The target is the biotin biosynthesis protein BioC from Bacteroidota.

Target sequence: MKIKSKLSKYLRKLKLLRFADQIRFYYTWLKMYKKNKQFRSLHPHTKLPKDYLMYESFLLDYDSYYNGGKVTADWIISLINKHYKQIKHLKILDWGCGPGRVIRHMPTLLEESNQFFATDYNEDSINWCSKNIHHVDFSKNKLSPPLSYENDFFDIIYGISIFTHLSEKMHIEWIKELRRVLKKDGILIVSLQGNNFKLKLTSTELKEFTNGKLVVRGNTKEGHRMYSAFHPETFVKCLFKDFTILNHIVYSDDLAKKNIPQDIWVLKK

Starting binder: MARLEIVEYKDENGETRYELSLYDENDELIAEVELSEEEFFADPSRGGLTPEFMEFLKVLERFQEGLEIVAR

Predicted structure:
């Protein structure tokens, strides 16, 4: 008769999670195989991260990574241009750059007088970016602050889909750190999951959201794409109380059901 | 529900290997593959997957809903 211990059961559960994730990676790889092969034939010399890194961040979709990243970069530049007449001699940080989806396009889209910086907690992503993406200063950060930069260093910081994967504690700690490294009159651009995301909430979660509480789904590691935070406006205004809110952009288009648009907040120190 | 068993073991040379066995809802073996550690944790961007593993995954894909995964 086999006797199972609590330790044996725990170790088997960890093994199961590892194997389940690997199997899901292979399902995703099969699903994307034809689309990604077509991308490679059209872009034979474009450097891409390893498939597992792309799976973790972008559903292993090469076109969404590369061309979607360029669209996002162009869009961020358009936001900056509303607040800067000239994008010259600026220090620009991509906070939470992942495998370089957005930041890889910035040096070719903007003047050489600008300096580009990017940080992420994923060491494999930073190592790949440092080797393959030129004219950007990549550094690894921990899941929590601080960054390795001095006070008042950056003119512009953007963080797309980063707060959306953080705990409430990390929201508070990171907004303080981003403010520290941002120059006076510097611009912070972040995306958050606002009112458009109410339709994804359970009735219990919606009650919390309506009461102004940050809603967090934390069944996985913080920082993982499955870890998700949903942002009521009252929470966000309190979080950003030490900034001037220049713009709160809400995309209310009746878009495809699969993609709910995040809110964009443009802040000034 | 269909069941995927994943067995991790050491071969006679001390190398880690994985045996993947897929059983249908009637507990009948449908497909199996044996992989090295490098093959099971492959990076397909550096040469794809072996044909044998690809065929196994194509069979496995038919059981997306209701799949139970068992690790040993």
């Amino acid at each position: 008769m086999k006797i199972k211990s609590k330790l044996s059961k725990y170790l088997r559960k960890l093994k199961l999670l590892r194997f389940a994730d690997q199997i899901r990676f292979y399902y995703t790889w099969l699903k994307m195989y034809k689309k990604n092969k077509q991308f490679r034939s059209l872009h034979p010399h474009t450097k891409l991260p390893k498939d597992y890194l792309m799976y973790e961040s972008f559903l292993l979709d090469y076109d969404s990574y590369y061309n979607g990243g360029k669209v996002t970069a162009d869009w961020i530049i358009s936001l900056i241009n509303k607040h800067y007449k000239q994008i010259k001699h600026l220090k620009i940080l991509d906070w939470g750059c992942g495998p370089g989806r957005v930041i890889r396009h910035m040096p070719t889209l903007l003047e050489e007088s600008n300096q580009f910086f990017a940080t992420d907690y994923n060491e494999d992503s930073i190592n790949w970016c440092s080797k393959n993406i030129h004219h950007v200063d990549f550094s690894k950060n921990k899941l929590s602050p601080p960054l390795s930069y001095e006070n008042d260093f950056f003119d512009i910081i953007y963080g797309i889909s980063i707060f959306t994967h953080l705990s409430e504690k990390m929201h508070i700690e990171w907004i303080k750190e981003l403010r520290r490294v941002l120059k006076k009159d510097g611009i912070l651009i972040v995306s958050l999951q606002g009112n458009n995301f109410k339709l994804k909430l359970t009735s219990t979660e919606l009650k919390e959201f309506t009461n102004g509480k940050l809603v967090v789904r934390g069944n996985t590691k913080e920082g993982h794409r499955m870890y998700s935070a949903f942002h009521p406006e009252t929470f966000v205004k309190c979080l950003f109380k030490d900034f001037t809110i220049l713009n709160h952009i809400v995309y209310s288009d009746d878009l495809a059901k699969k993609n709910i648009p995040q809110d964009i907040w443009v802040l000034k120190k | 529900m269909a069941r995927l068993e994943i067995v991790e073991y050491k071969d006679e040379n001390g190398e880690t290997r994985y045996e993947l066995s897929l059983y249908d809802e009637n507990d009948e073996l449908i497909a199996e593959v044996e992989l090295s550690e490098e093959e099971f944790f492959a990076d397909p961007s550096r040469g794809g997957l072996t044909p044998e593993f690809m065929e196994f995954l194509k069979v496995l894909e038919r059981f997306q809903e209701g799949l139970e995964i068992v690790a040993r």

Every structure and every effect on binding described here comes from computer prediction, and none has been measured.

## Variant 1: Q64W and A71L

The binder's Q64, in a loop, and A71, in strand 4, have no steady contact with the target. If Q64W and A71L were the only differences from the starting design, would predicted binding remain the same?

No, it increases, and both mutations are kept. The binder shifts, with W64 lying against target I23, R24 and Y27. L71 meets target R12, K15 and F19, and its backbone hydrogen-bonds to R12. Binder F40 and F41 also gain contact with target I23 and F19, respectively. Larger nonpolar side chains probably cover more of this hydrophobic surface, though neither mutation can be credited separately.

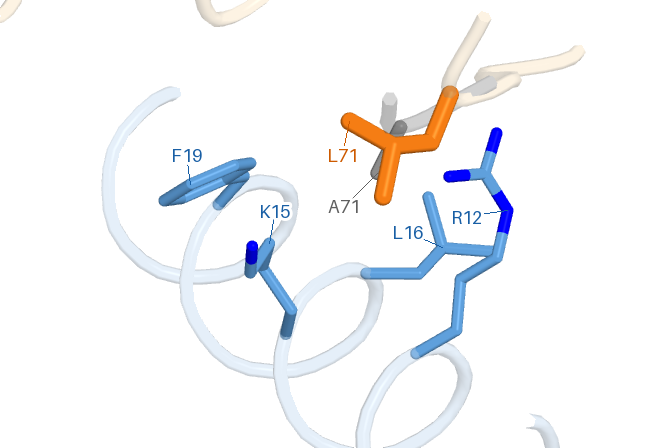
A71L beside target R12, K15, L16 and F19, with the old side chain gray, the new one orange and target residues blue. Each close-up shows one of several predicted models, with close polar atoms joined by dashes; only those that persist from model to model count as bonds in the text.

## Variant 2: F63Y

F63, in the binder's helix 2, makes no consistent target contact. With F63Y, would you call the result a stronger or weaker binder?

Neither: predicted binding is comparable, and F63 stays. Tyrosine also stays clear of the target, so its added hydroxyl presumably has no partner there.

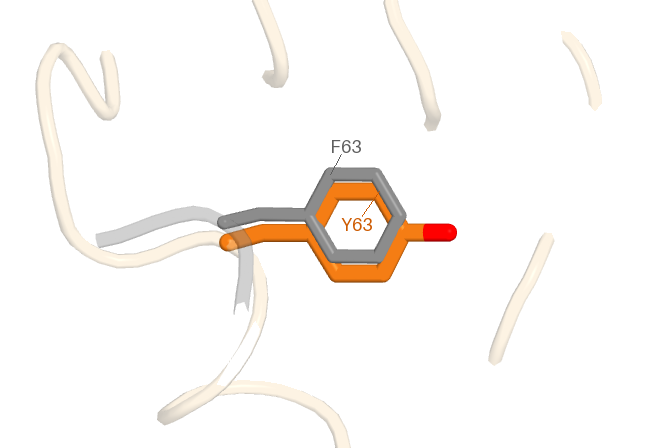
F63Y, with no target residue near enough to draw.

## Variant 3: F41R

F41, in the binder's helix 1, rests against target R18, F19 and Q22. What would you expect from F41R?

Expect much weaker binding, so the mutation is dropped. R41 puts a positive charge near target R18, and binder D43 loses its contacts with target K50 and D51. Charge repulsion and the loss of aromatic packing probably both contribute.

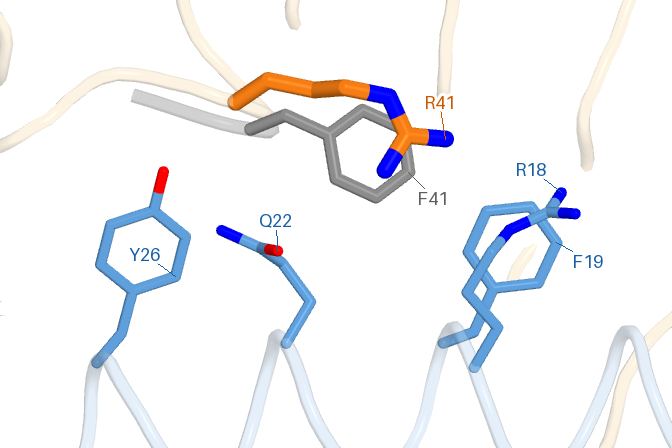
F41R with target R18, F19, Q22 and Y26.

## Variant 4: R46E

The binder's loop residue R46 has no stable partner on the target. Would R46E leave predicted binding unchanged?

No, it increases, and E46 joins the best design so far. The glutamate touches target K50, while binder D43 and S45 gain hydrogen bonds to the backbone of target Y52 and D51, respectively. Replacing a positive charge with a negative one near the lysine plausibly helps this loop settle.

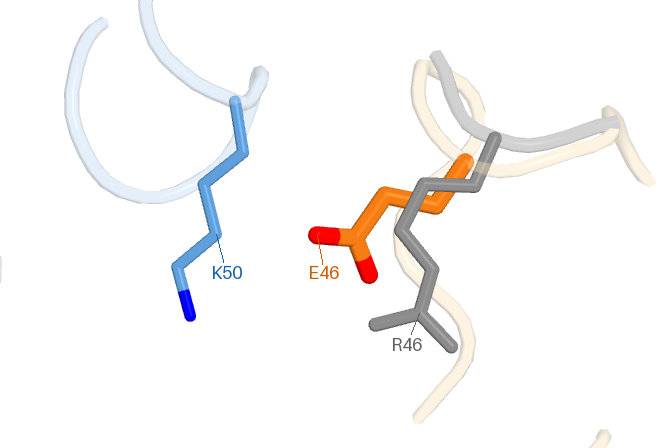
R46E next to target K50.

## Variant 5: P44N and K58A

The binder's loop residue P44 nestles against target F25, Y26 and W29, while K58, in helix 2, only grazes target L30. Do P44N and K58A make a stronger or weaker binder?

Much weaker, the prediction says, and both are discarded. A58 still grazes L30, but N44 leaves the aromatic cluster and only brushes target D51. Binder D43 trades its D51 contacts for a salt bridge with target K50. Losing proline's rigid, nonpolar ring is the likelier cause, although it is not tested alone.

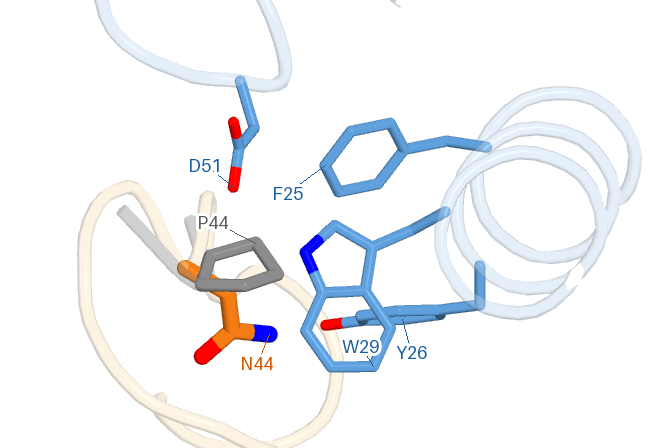
P44N with target F25, Y26, W29 and D51.

## Variant 6: Y18M, E34D and M54E

Binder Y18, in strand 2, touches target F19, and M54, in helix 2, touches target W29. E34, in strand 3, has no steady contact. What would you expect from Y18M, E34D and M54E together?

Expect far weaker binding, so the set is not kept. The binder cannot be placed reliably on the target, leaving no contacts to explain the result.

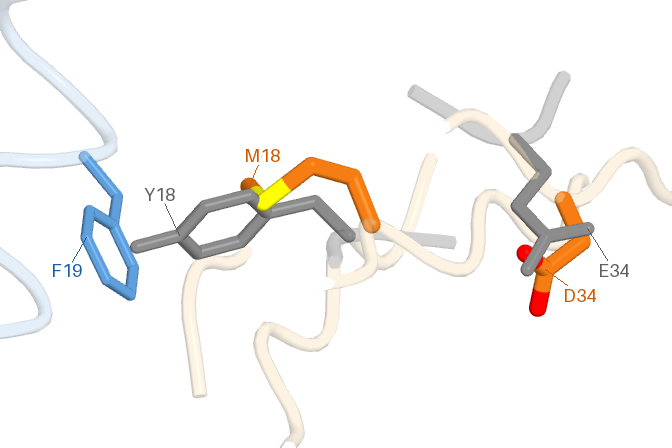
E34D and Y18M with target F19, the variant overlaid on the earlier design's pose.

## Variant 7: Y18M, M54E and E61Y

Binder Y18 and M54 again start against target F19 and W29, and E61, in helix 2, lies against target Y27 and L30. With Y18M, M54E and E61Y, would predicted binding stay the same?

No, it increases, and all three are carried forward. M18 and E54 keep their predecessors' partners, while Y61 reaches target K31 as well as Y27 and L30. Binder E8 and L60 gain contact with target K15 and I23, respectively. An aromatic ring probably suits the Y27 and L30 surface better than a carboxylate. The contrast with variant 6 suggests that E34D hurts, E61Y helps, or both.

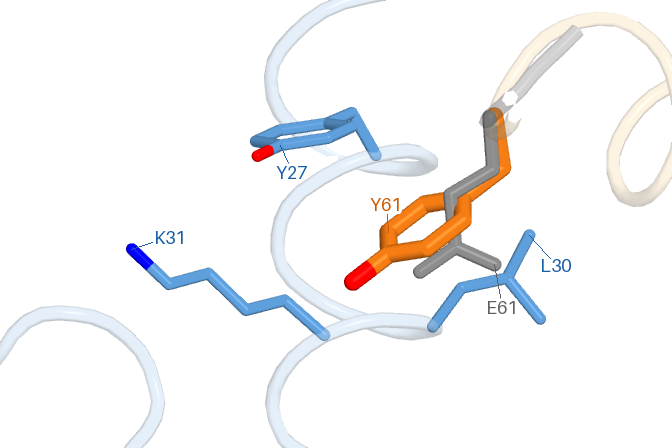
E61Y with target Y27, L30 and K31.

## Variant 8: L60D and I69V

Binder L60, in helix 2, touches target I23, and I69, in strand 4, touches target A20 and I23. Would you call the variant with L60D and I69V stronger or weaker?

Weaker in the prediction, so both are set aside. The binder adopts a different pose, with D60 out of steady contact and V69 against target Y26 and L30. A new charge and a shorter side chain may together spoil the hydrophobic fit around I23.

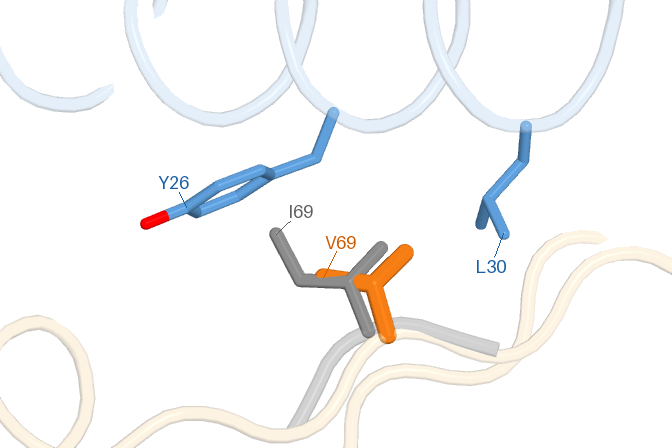
I69V with target Y26 and L30, the old binder overlaid on the new pose.

## Variant 9: E8D and L60V

E8, in the binder's strand 1, forms a salt bridge with target K15, and L60 touches target I23. What would you expect from E8D and L60V?

Expect roughly unchanged binding; neither is adopted. D8 preserves the salt bridge and also touches target F19, while V60 loses I23. That contact seems dispensable here, so variant 8 more likely suffers from the charge at 60 or the change at 69.

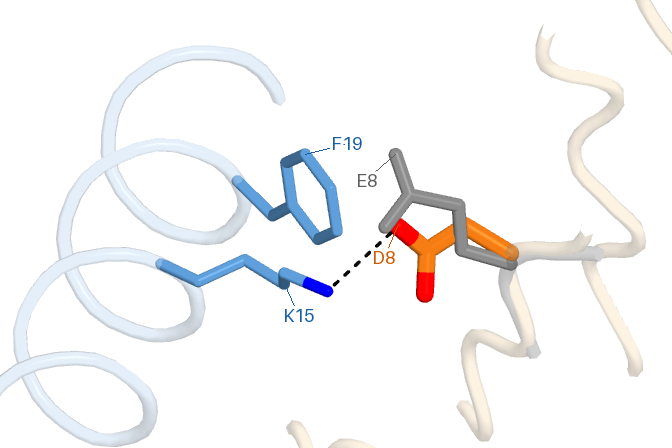
E8D with target K15 and F19.

## Variant 10: M18L and F40Q

Binder M18 touches target F19. F40, in helix 1, sits against target F19, Q22 and I23, and its backbone hydrogen-bonds to target Y26. Would predicted binding hold steady with M18L and F40Q?

No, it falls sharply, and both are dropped. L18 still meets F19, but Q40 retains only F19, and binder L4 and L60 lose target I23. Swapping a central aromatic ring for a polar amide is the more plausible cause, though M18L may contribute.

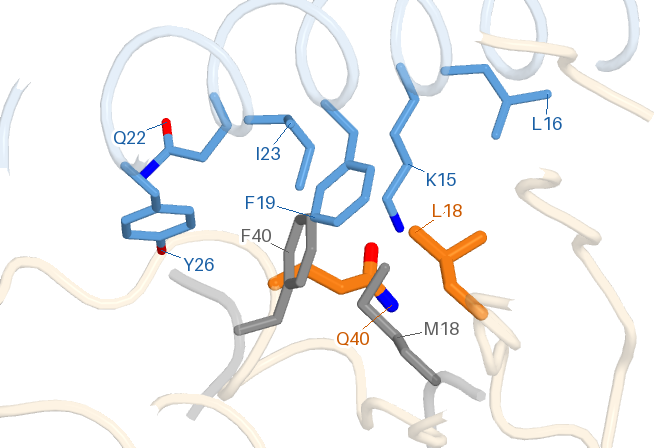
F40Q and M18L with target K15, L16, F19, Q22, I23 and Y26.

## Variant 11: M18Y, E46R and W64N

Binder M18 touches target F19, E46 touches target K50, and W64 covers target I23, R24 and Y27. Is the binder stronger or weaker with M18Y, E46R and W64N?

It is predicted to be weaker, and none is kept. Y18 holds on to F19, and R46 touches K50 and hydrogen-bonds to the backbone of target L48. N64 reaches only Y27. Losing tryptophan's broad ring probably costs something, as does undoing the favorable charge swap of variant 4.

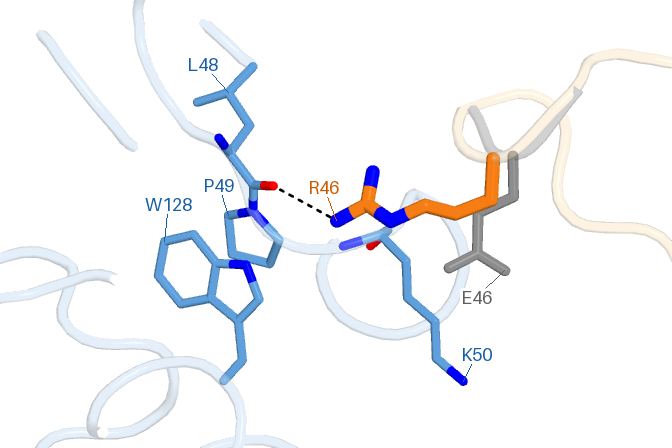
E46R with target L48, P49, K50 and W128.

## Variant 12: D43E and K58L

The binder's loop residue D43 hydrogen-bonds to the backbone of target D51 and Y52, despite sharing D51's negative charge. Binder K58 skims target L30. What would you expect from D43E and K58L?

Expect about the same binding, so the best design so far stands. E43 keeps both the hydrogen bonds and the unfavorable charge pairing, and adds contact with target K50. L58 still only skims L30. Either acid seems able to serve at 43, and position 58 appears peripheral.

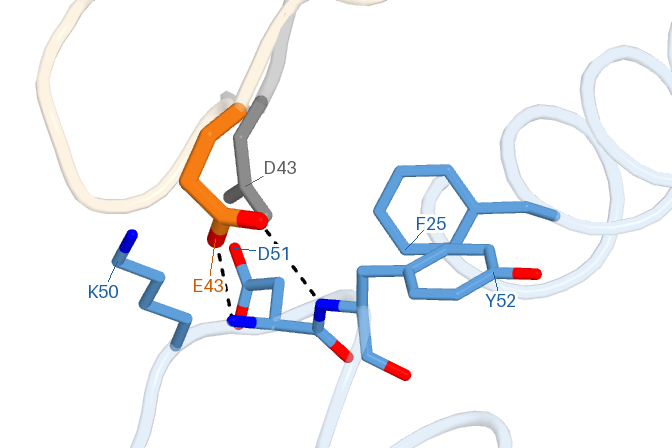
D43E with target F25, K50, D51 and Y52.

## Variant 13: L49A and E54Y

The binder's loop residue L49 leans on target Y26 and W29, and E54 also touches W29. If L49A and E54Y were the only differences, would predicted binding remain the same?

No, it decreases, and both are left behind. Y54 maintains contact with W29, but A49 loses both aromatic partners. Alanine is probably too short to fill the space, although the tyrosine's effect is not isolated.

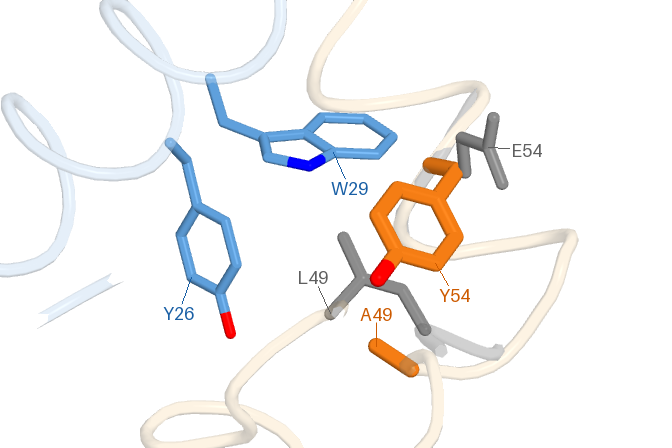
E54Y and L49A with target Y26 and W29.

## Variant 14: F40L, F41I and D43E

Together, binder F40 and F41 cover target R18, F19, Q22 and I23, while D43 grips the backbone of target D51 and Y52. Would F40L, F41I and D43E give a stronger or weaker binder?

Far weaker, by prediction, with no dependable pose, so none is retained. Because D43E is tolerated in variant 12, suspicion falls on the lost phenylalanines. Hydrophobicity alone may be insufficient here without the size and flat shape of the rings.

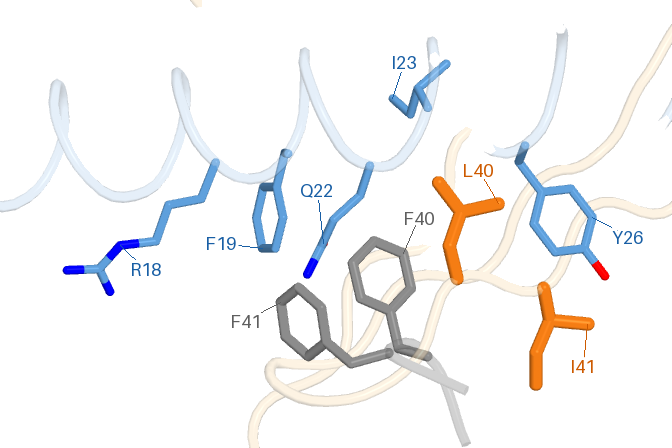
F40L and F41I with target R18, F19, Q22, I23 and Y26.

## Variant 15: I69S

Binder I69 fits against target A20 and I23. What would you expect from I69S?

Expect weaker binding, so I69 stays. S69 has no steady contact, and the binder's L60, W64 and L71 each lose an interaction. A new salt bridge between binder E68 and target K31 does not compensate. Serine is likely too small and polar for this nonpolar spot.

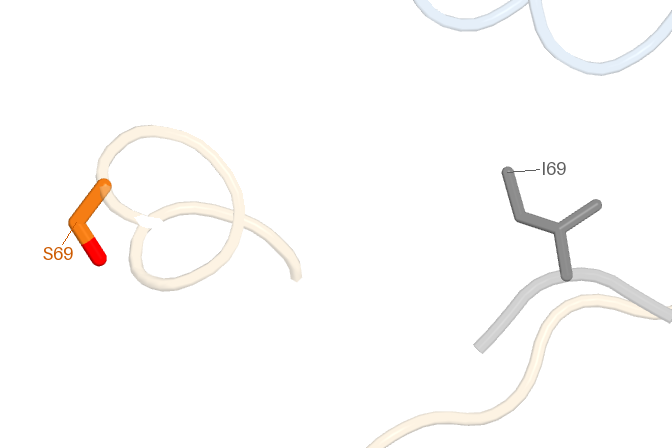
I69S, with the old binder overlaid on the new pose and no target residue near enough to draw.

## What the predictions favor

The best design overall is variant 7, carrying Y18M, R46E, M54E, E61Y, Q64W and A71L. It is predicted to bind far better than the starting design, with a confidently modelled interface.

Final binder: MARLEIVEYKDENGETRMELSLYDENDELIAEVELSEEEFFADPSEGGLTPEFEEFLKVLYRFWEGLEIVLR

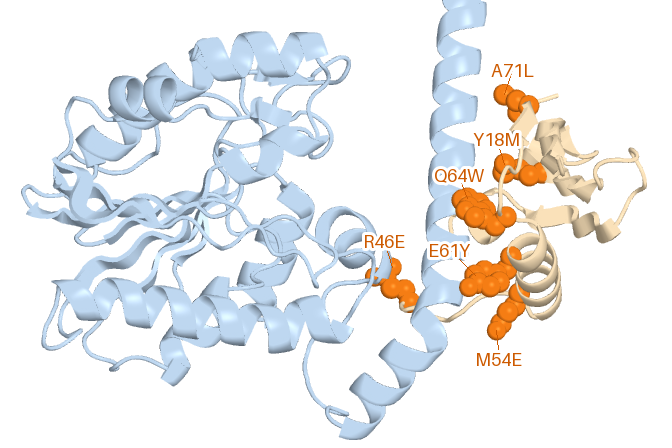
The final complex, with the target pale blue, the binder pale orange and side chains that differ from the start as orange spheres.

The predictions favor broad nonpolar coverage of the target's helical surface. Keep aromatic rings at binder positions 40 and 41, around target F19, Q22 and I23, and a bulky hydrophobe at 69, against target A20 and I23. Binder P44 and L49 suit the cluster around target Y26 and W29. Y61, W64 and L71 extend the coverage, though each is only tested alongside other mutations.

Polar contacts complete the fit: an acid at binder position 8 beside target K15, glutamate rather than arginine at 46 beside target K50, and aspartate or glutamate at 43 bonding to the backbone of target D51 and Y52. Binder positions 58 and 63 appear to offer little. Avoid a positive charge facing target R18, and avoid shrinking the central hydrophobic side chains or making them polar.